User: Which surface does this nanobody cover on the TupA-like ATPgrasp from Enterocloster clostridioformis?

Target: MSINKIANAIKKPRKILLYLSRPLESVGCFDWISDEHWIPIRYWLRMGKFPDLKNPYTYTEKLQWLKLHNRNPLYTKLVDKYEVKKFVESRIGAEYVITTLGIWDSFEDINFDSLPNQFVLKTTHDSGGIVICKDKSKFDMENARKVLSRSLKHNYYLRTGREWPYKNVKPRIMAEKYMEDTGTRELRDYKFFTFGGGGVQSIICCF

Starting nanobody: QVQLQESGGGLVQAGGSLRLSCAASGNISSIYTMGWYRQAPGKEREFVAAIYRSGYTNYADSVKGRFTISRDNAKNTVYLQMNSLKPEDTAVYYCASDPGRYWGQGTQVTVSS

Predicted starting complex, target first:
């Protein structure tokens, strides 16, 4: 190993810590750390400096500040896949929202006999809990149970950088009407546009 | 915590019509789906129709075009309009609500030939 490689390894301890921190975060090793302490540490691992949370200047510093200080309960409703549908319906009407067929706290509570032949099951709090049924007679019940039950236990807030709106989303399973691609491309991907200009939050306005 | 009360059952001649009613009480704001099931003597309970919170409806193939499910939100009541009745429609009809799956006590429908 050359002197340059040794010197570079010594100068990059943060990158080693970042590399190790990602799998440890994903399995919950840092769940015990408060948001107030974890958010600055997580930012330093990724950016190379601690955020100025007293006077945030950069876009990315302002995002960290919002996680701690902009804790509006309305935002929790807007990130809940079921509650956001009610919000959108109240603003622009029910025709722009995919029909909800039911909502339940667990997989075992689902009454499949009342569902049509085609439907989509989704968890409300997580992006990974989706099961599509195109034909009830061919529906893999055991796979659906595994996917949705695993998703119900997944803590999206703790795994994705402590975005506060997700902290208190109640994990539920909802059923939606199955929609073909064309002519039914509705506002399923609603993201609320917030002031701030550069946020990943957006509304897809497909009216 | 949801109570369901059916009414409107009875005896009717084949080809006739009957309207069932199901009044909901209790925690009605939690209801997403209301529907009708039926059970003929010696048979398993089978799905008839459902109405979702949005007003979308779903029917069993055996009743499509003859039965219509509807809702009066002011009365918290769901109706099943049954037209062109057949002797095969003879059963106890049960109202159900989801989530939690609450049942009414059932109402007898008898279709004579």
């Amino acid at each position: 190993m050359s002197i340059n490689k040794i010197a570079n390894a010594i100068k990059k301890p943060r990158k080693i810590l970042l590399y190790l921190s990602r799998p440890l975060e994903s399995v919950g090793c840092f769940d015990w750390i408060s948001d107030e302490h974890w958010i600055p540490i997580r930012y330093w691992l990724r950016m190379g400096k601690f955020p100025d949370l007293k006077n945030p200047y950069t876009y990315t510093e302002k995002l960290q500040w919002l996680k701690l200080h902009n804790r509006n309960p309305l935002y929790t409703k807007l990130v809940d896949k079921y509650e956001v549908k009610k919000f959108v319906e109240s603003r622009i009407g029910a025709e722009y929202v995919i029909t909800t067929l039911g909502i339940w706290d667990s997989f075992e509570d689902i009454n499949f006999d009342s569902l049509p032949n085609q439907f989509v099951l989704k968890t409300t709090h997580d992006s990974g809990g989706i099961v599509i049924c195109k034909d009830k007679s061919k529906f893999d019940m055991e796979n659906a149970r595994k996917v949705l039950s695993r998703s119900l236990k997944h803590n999206y807030y703790l795994r994705t950088g402590r975005e506060w709106p997700y902290k208190n989303v109640k994990p539920r399973i909802m059923a939606e009407k199955y929609m073909e691609d064309t002519g039914t491309r509705e506002l399923r991907d609603y993201k609320f546009f917030t002031f701030g200009g550069g946020g990943v939050q957006s509304i897809i306005c497909c009216f | 915590q949801v109570q369901l009360q059916e009414s409107g059952g009875g005896l009717v001649q084949a080809g006739g019509s009957l309207r069932l009613s199901c009044a909901a009480s209790g925690n009605i704001s939690s209801i997403y789906t209301m529907g009708w099931y039926r059970q003929a003597p010696g048979k398993e309970r089978e799905f008839v129709a459902a109405i979702y919170r949005s007003g979308y409806t779903n029917y069993a193939d055996s009743v499509k075009g003859r039965f219509t499910i509807s809702r009066d939100n002011a009365k918290n009541t769901v109706y099943l309009q049954m037209n062109s009745l057949k002797p095969e429609d003879t059963a106890v009809y049960y109202c159900a609500s989801d989530p939690g799956r609450y049942w009414g006590q059932g109402t007898q429908v008898t279709v004579s030939s």

Expert: It covers a strand around target L101 and the neighbouring helices and loops. With each chain numbered sequentially, binder Y32 and T33 in CDR1 meet target Y82 and L101 respectively. CDR2 lies over target L101, S114, P116 and K177, CDR3 reaches target N111, and framework F47 rests on target D113 and S114. All structures and outcomes here are computed, with no experimental confirmation.

User: Is this binder improved by R53K/S54Q/Y56F?

Expert: It appears so, with a large predicted gain. In CDR2, R53 has no steady contact, whereas K53 forms a salt bridge with target E89. S54 only grazes target T99, while the longer Q54 hydrogen-bonds to it and to the backbone of target A94 and V97. F56 keeps target L101 and K177 and adds T99 and P116. The pose also shifts, so no single mutation gets the credit. This variant becomes the current lead.

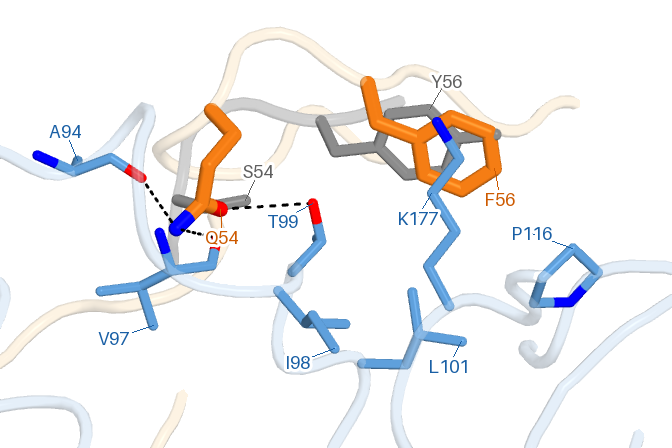
Y56F and S54Q near target A94, V97, T99, L101 and P116, with old side chains gray, new ones orange and target residues blue. In every panel, a dashed line is a polar contact in that particular model; a bond that most other predictions lack is treated as absent in the text.

User: Would the Y32R/N58S variant bind better or worse than the current lead?

Expert: Far worse, as predicted. In the lead, Y32 lies against target Y82, T100, G102 and I103, while N58 in CDR2 bonds to the backbone of target S114. The variant has no reliable pose, but arginine may suit that uncharged patch poorly, and serine may fall short of the backbone.

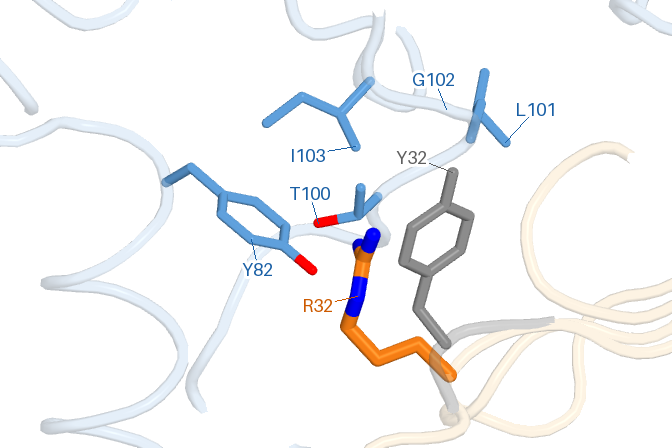
Y32R overlaid on the earlier pose, beside target Y82, T100 and I103.

User: Would you expect S30I/Y52L to loosen the binder's hold?

Expert: Yes, the predicted hold loosens greatly. S30 in CDR1 has no steady partner, whereas the Y52 ring in CDR2 covers target T99, T100 and L101. Losing that broad face is the likelier cause, though the variant cannot be placed confidently.

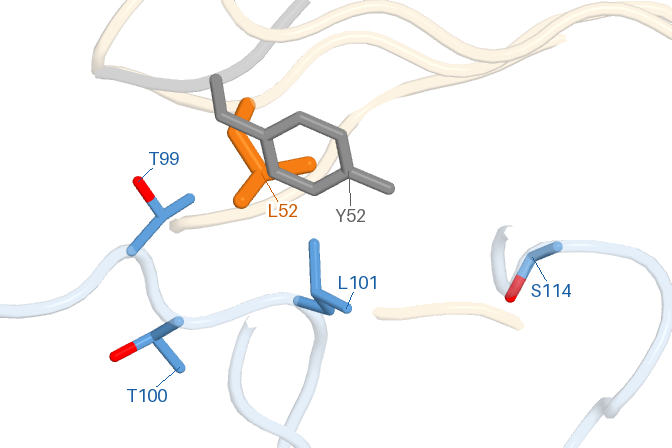
Y52L beside target T99, T100, L101 and S114.

User: Evaluate K53R/Q54N: better binder, worse binder, or equivalent?

Expert: A worse binder, by prediction. R53 keeps the salt bridge to target E89 but loses lysine's packing. N54 still bonds to target T99 but misses the backbone of A94 and V97, plausibly because it is one carbon shorter than glutamine.

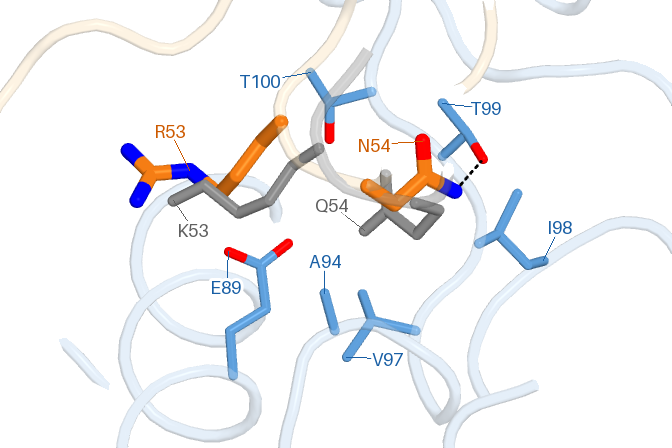
Q54N and K53R near target E89, A94, V97 and T99.

User: Does F56V/P99L improve the binder?

Expert: It appears not; predicted binding worsens sharply, and no dependable pose emerges. Valine probably cannot span target T99, L101, P116 and K177 as F56 does. Binder P99 only brushes target Y82, but replacing proline could alter the shape of CDR3.

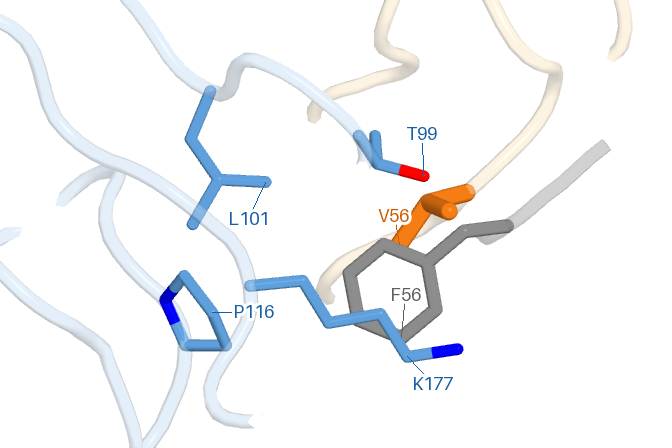
F56V among target T99, L101, P116 and K177.

User: Would Y32V/R101H bind better or worse than the current lead?

Expert: Better, in the prediction. V32 keeps target T100 and G102 but gives up Y82 and I103. In CDR3, R101 has no steady contact, whereas H101 packs against target D109 and bonds to its backbone. Elsewhere, binder T33 gains a bond to the backbone of target L101 and framework Y37 gains one to target N111, while binder K53 loses its salt bridge. The gains seem to outweigh the losses, and both mutations are carried forward.

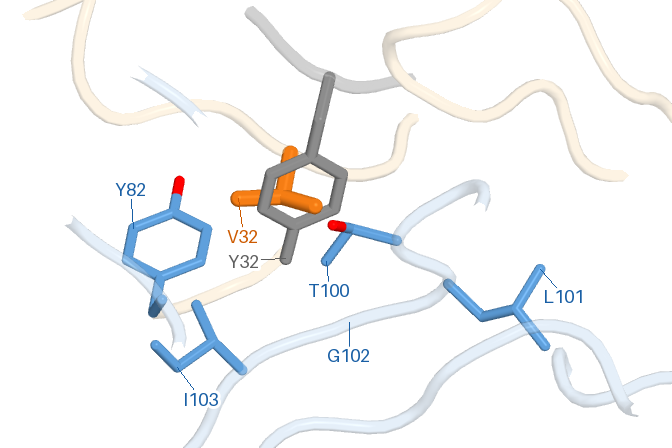
Y32V beside target Y82, T100, G102 and I103.

User: Would you expect P99I/H101Y to loosen the hold?

Expert: Yes, it is expected to loosen considerably. In the lead, P99 rests on target I103 and H101 bonds to target D109. Removing proline's constraint and enlarging the ring may disturb both contacts, though the variant's pose is uncertain.

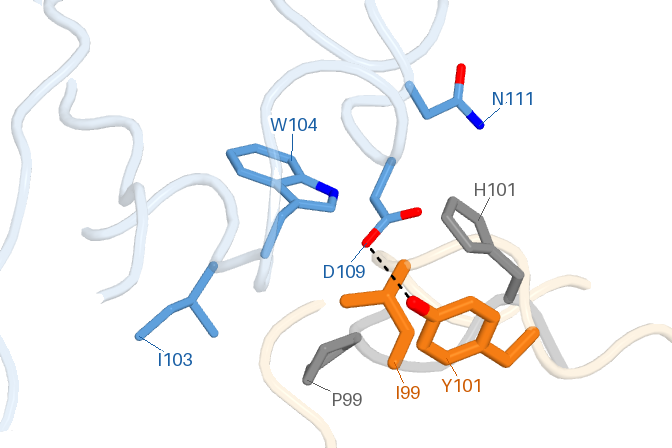
P99I and H101Y near target I103, W104, D109 and N111.

User: Is V32A/K53R/F56W better, worse or equivalent?

Expert: Worse, as modelled. A32 loses valine's packing on target T100 and G102 and only skims Y82 and I103. R53 settles against target K86, which lysine hardly reaches. W56 touches target T99 and K177 but gives up L101 and P116, suggesting that a larger ring fits this hydrophobic patch less well.

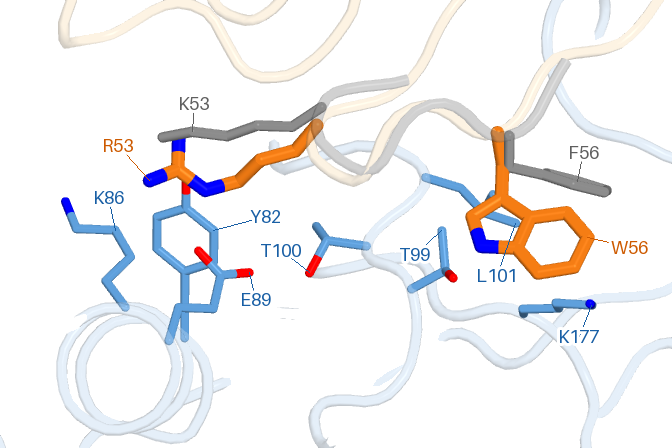
F56W and K53R near target K86, E89, T99, L101 and K177.

User: Is the binder improved by V32A/Y52G?

Expert: It appears not; computed binding is much weaker, with no trustworthy pose. V32 covers target T100 and G102, while Y52 lies on target L101 and bonds to the backbone of S114. Shrinking both probably removes too much packing along the strand.

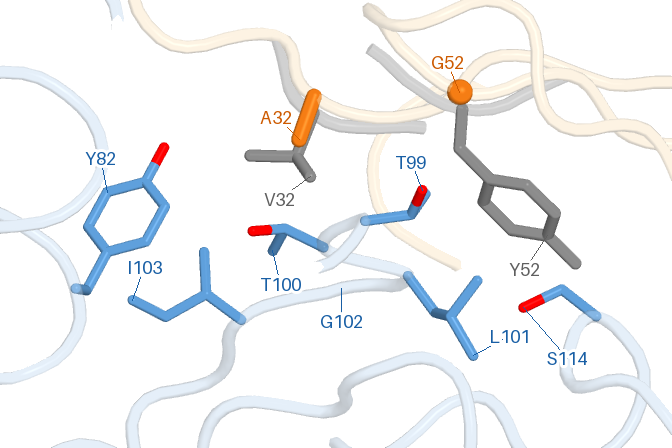
V32A and Y52G overlaid on the earlier pose, near target T100, L101, G102 and S114.

User: Would Y52N/F56D/D98R bind better or worse?

Expert: Far worse, the prediction says, and its placement is unresolved. Both binder rings on target L101 become small polar groups, probably poor partners for leucine. The hydrogen bond from D98 in CDR3 to target N111 is also at risk.

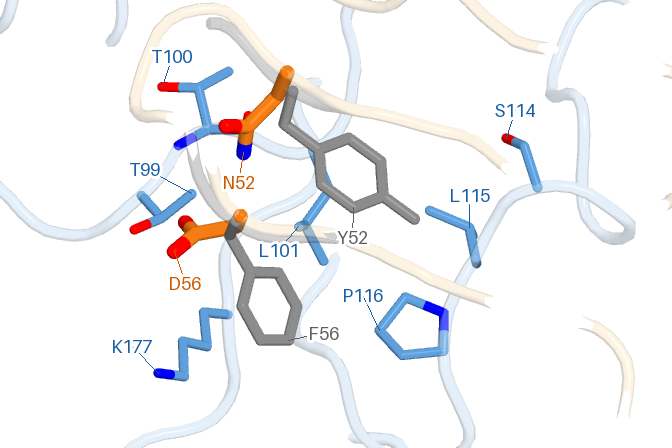
Y52N and F56D overlaid on the earlier pose, near target L101, P116 and K177.

User: Would you expect N58M/H101E to weaken the grip?

Expert: Yes, the modelled grip weakens greatly, leaving no clear pose. Methionine lacks the amide that N58 offers the backbone of target S114. Glutamate puts a negative charge where H101 meets target D109, which may cause repulsion.

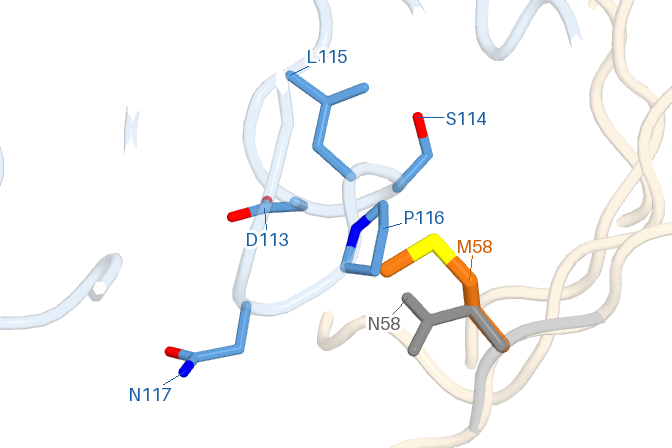
N58M overlaid on the earlier pose, beside target S114 and P116.

User: Evaluate T33V/Q54R/D98M: better, worse or equivalent?

Expert: A much worse binder, as computed. All three original residues make hydrogen bonds: T33 to the backbone of target L101, Q54 to that of target T100, and D98 to target N111. Disturbing them together may be the cause, but there is no reliable pose to check.

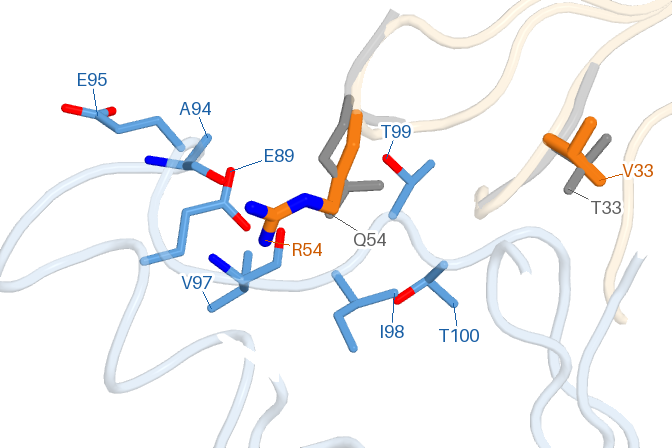
Q54R and T33V overlaid on the earlier pose, near target A94, V97, T99 and T100.

User: Is the binder improved by V32F/T33S?

Expert: It appears so; predicted binding improves. F32 keeps valine's contacts with target T100 and G102 and adds Y82 and I103, both natural partners for an aromatic ring. S33 loses threonine's backbone bond. Elsewhere, binder Y52 gains packing on target T99 and T100, and binder K53 on target E89, although binder Y52, Q54 and D98 lose hydrogen bonds. Broader packing may compensate. This variant becomes the current lead.

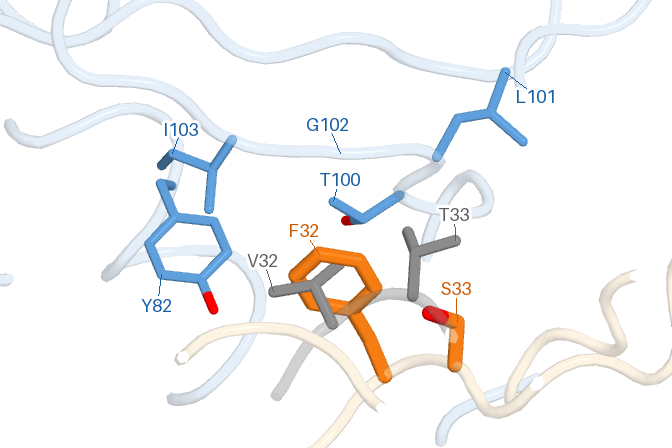
V32F and T33S beside target Y82, T100, L101, G102 and I103.

User: Would Q54M/N58S bind better or worse than that lead?

Expert: Far worse, by prediction, with no settled pose. Methionine cannot reproduce Q54's hydrogen bonds to target A94, V97 and T99. Serine may be too short to replace N58 against target S114 and P116.

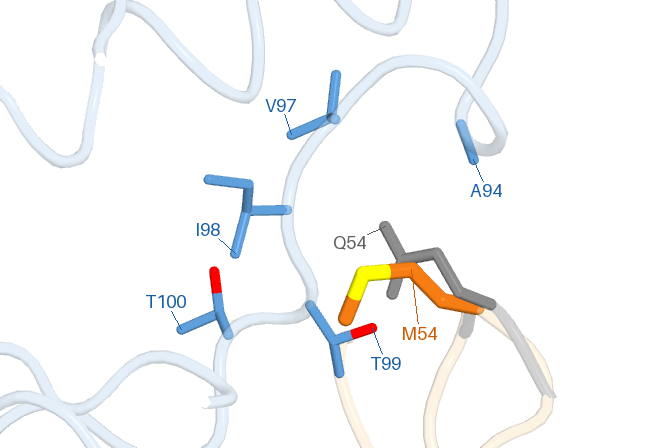
Q54M overlaid on the earlier pose, near target A94, V97 and T99.

User: Would you expect Y52W/P99L to loosen the hold?

Expert: Yes, the predicted loss is large, and the pose is uncertain. Tryptophan may crowd the site where Y52 meets target T99, T100 and L101. Binder P99 only grazes target Y82 and I103, so any cost there may come from loop shape.

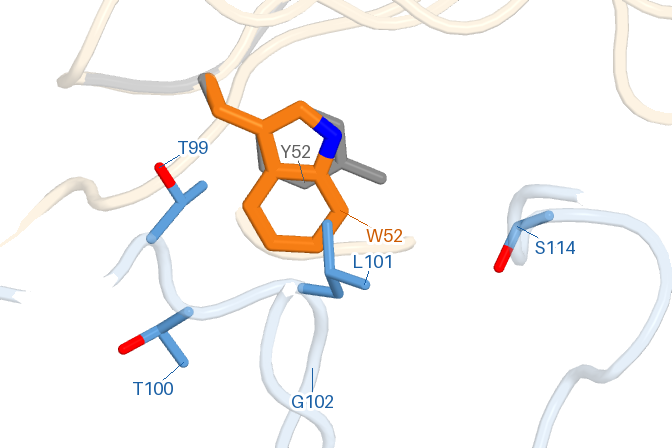
Y52W overlaid on the earlier pose, beside target T99, T100 and L101.

User: Is K53R/Q54S better, worse or equivalent?

Expert: Far worse, as modelled, with no convincing pose. K53 pairs with target E89, and serine probably cannot match Q54's reach to the backbone of target A94 and V97. Both mutations restore starting residues, so the size of the loss may depend on the other changes now present.

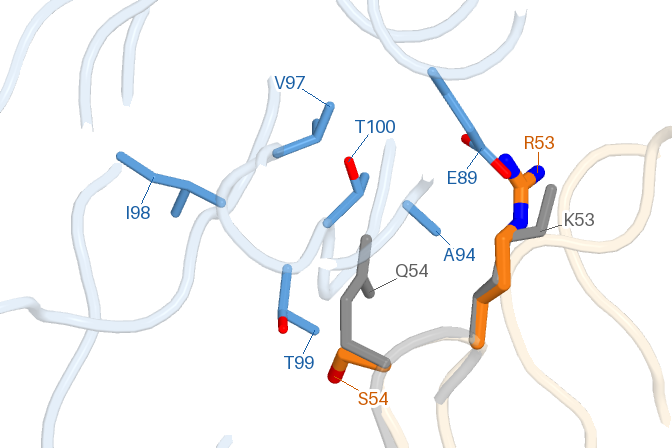
Q54S and K53R overlaid on the earlier pose, near target E89, A94, V97 and T99.

User: Which design is best overall?

Expert: The one carrying Y32F/T33S/R53K/S54Q/Y56F/R101H, which has a confidently modelled interface and is predicted to bind far better than the start.

Its sequence: QVQLQESGGGLVQAGGSLRLSCAASGNISSIFSMGWYRQAPGKEREFVAAIYKQGFTNYADSVKGRFTISRDNAKNTVYLQMNSLKPEDTAVYYCASDPGHYWGQGTQVTVSS

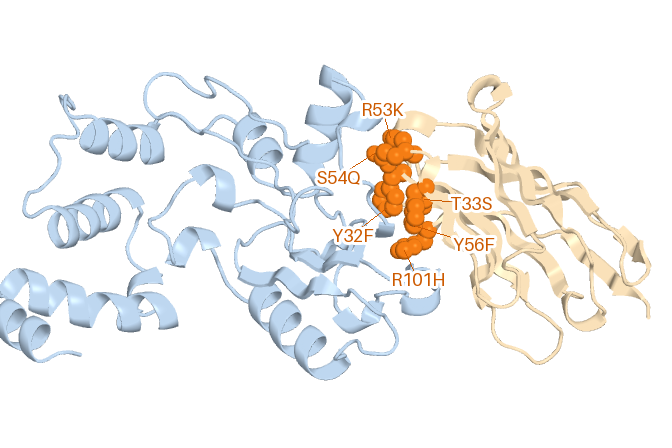
The whole final complex, with the target pale blue, the binder pale orange and side chains that differ from the start as orange spheres.

User: What does this target want from a binder?

Expert: The predictions favor aromatic packing along the target strand, flanked by hydrogen bonds. Binder F32 covers target Y82 and I103, Y52 covers target T99 to L101, and F56 covers target L101, P116 and K177. Position 32 also accommodates tyrosine or valine.

Around these rings, they favor amides that reach the target backbone: binder Q54 to target A94 and V97, and binder N58 to target S114. Binder K53 suits target E89, although one improved variant lacks that salt bridge. Framework Y37 meets target N111, and F47 meets target D113 and S114.

They disfavor shrinking or enlarging the rings at binder positions 52 and 56, shortening or removing the amides, placing alanine or arginine at 32, and replacing binder P99 or H101. Every variant combines mutations, so each of these preferences remains an inference.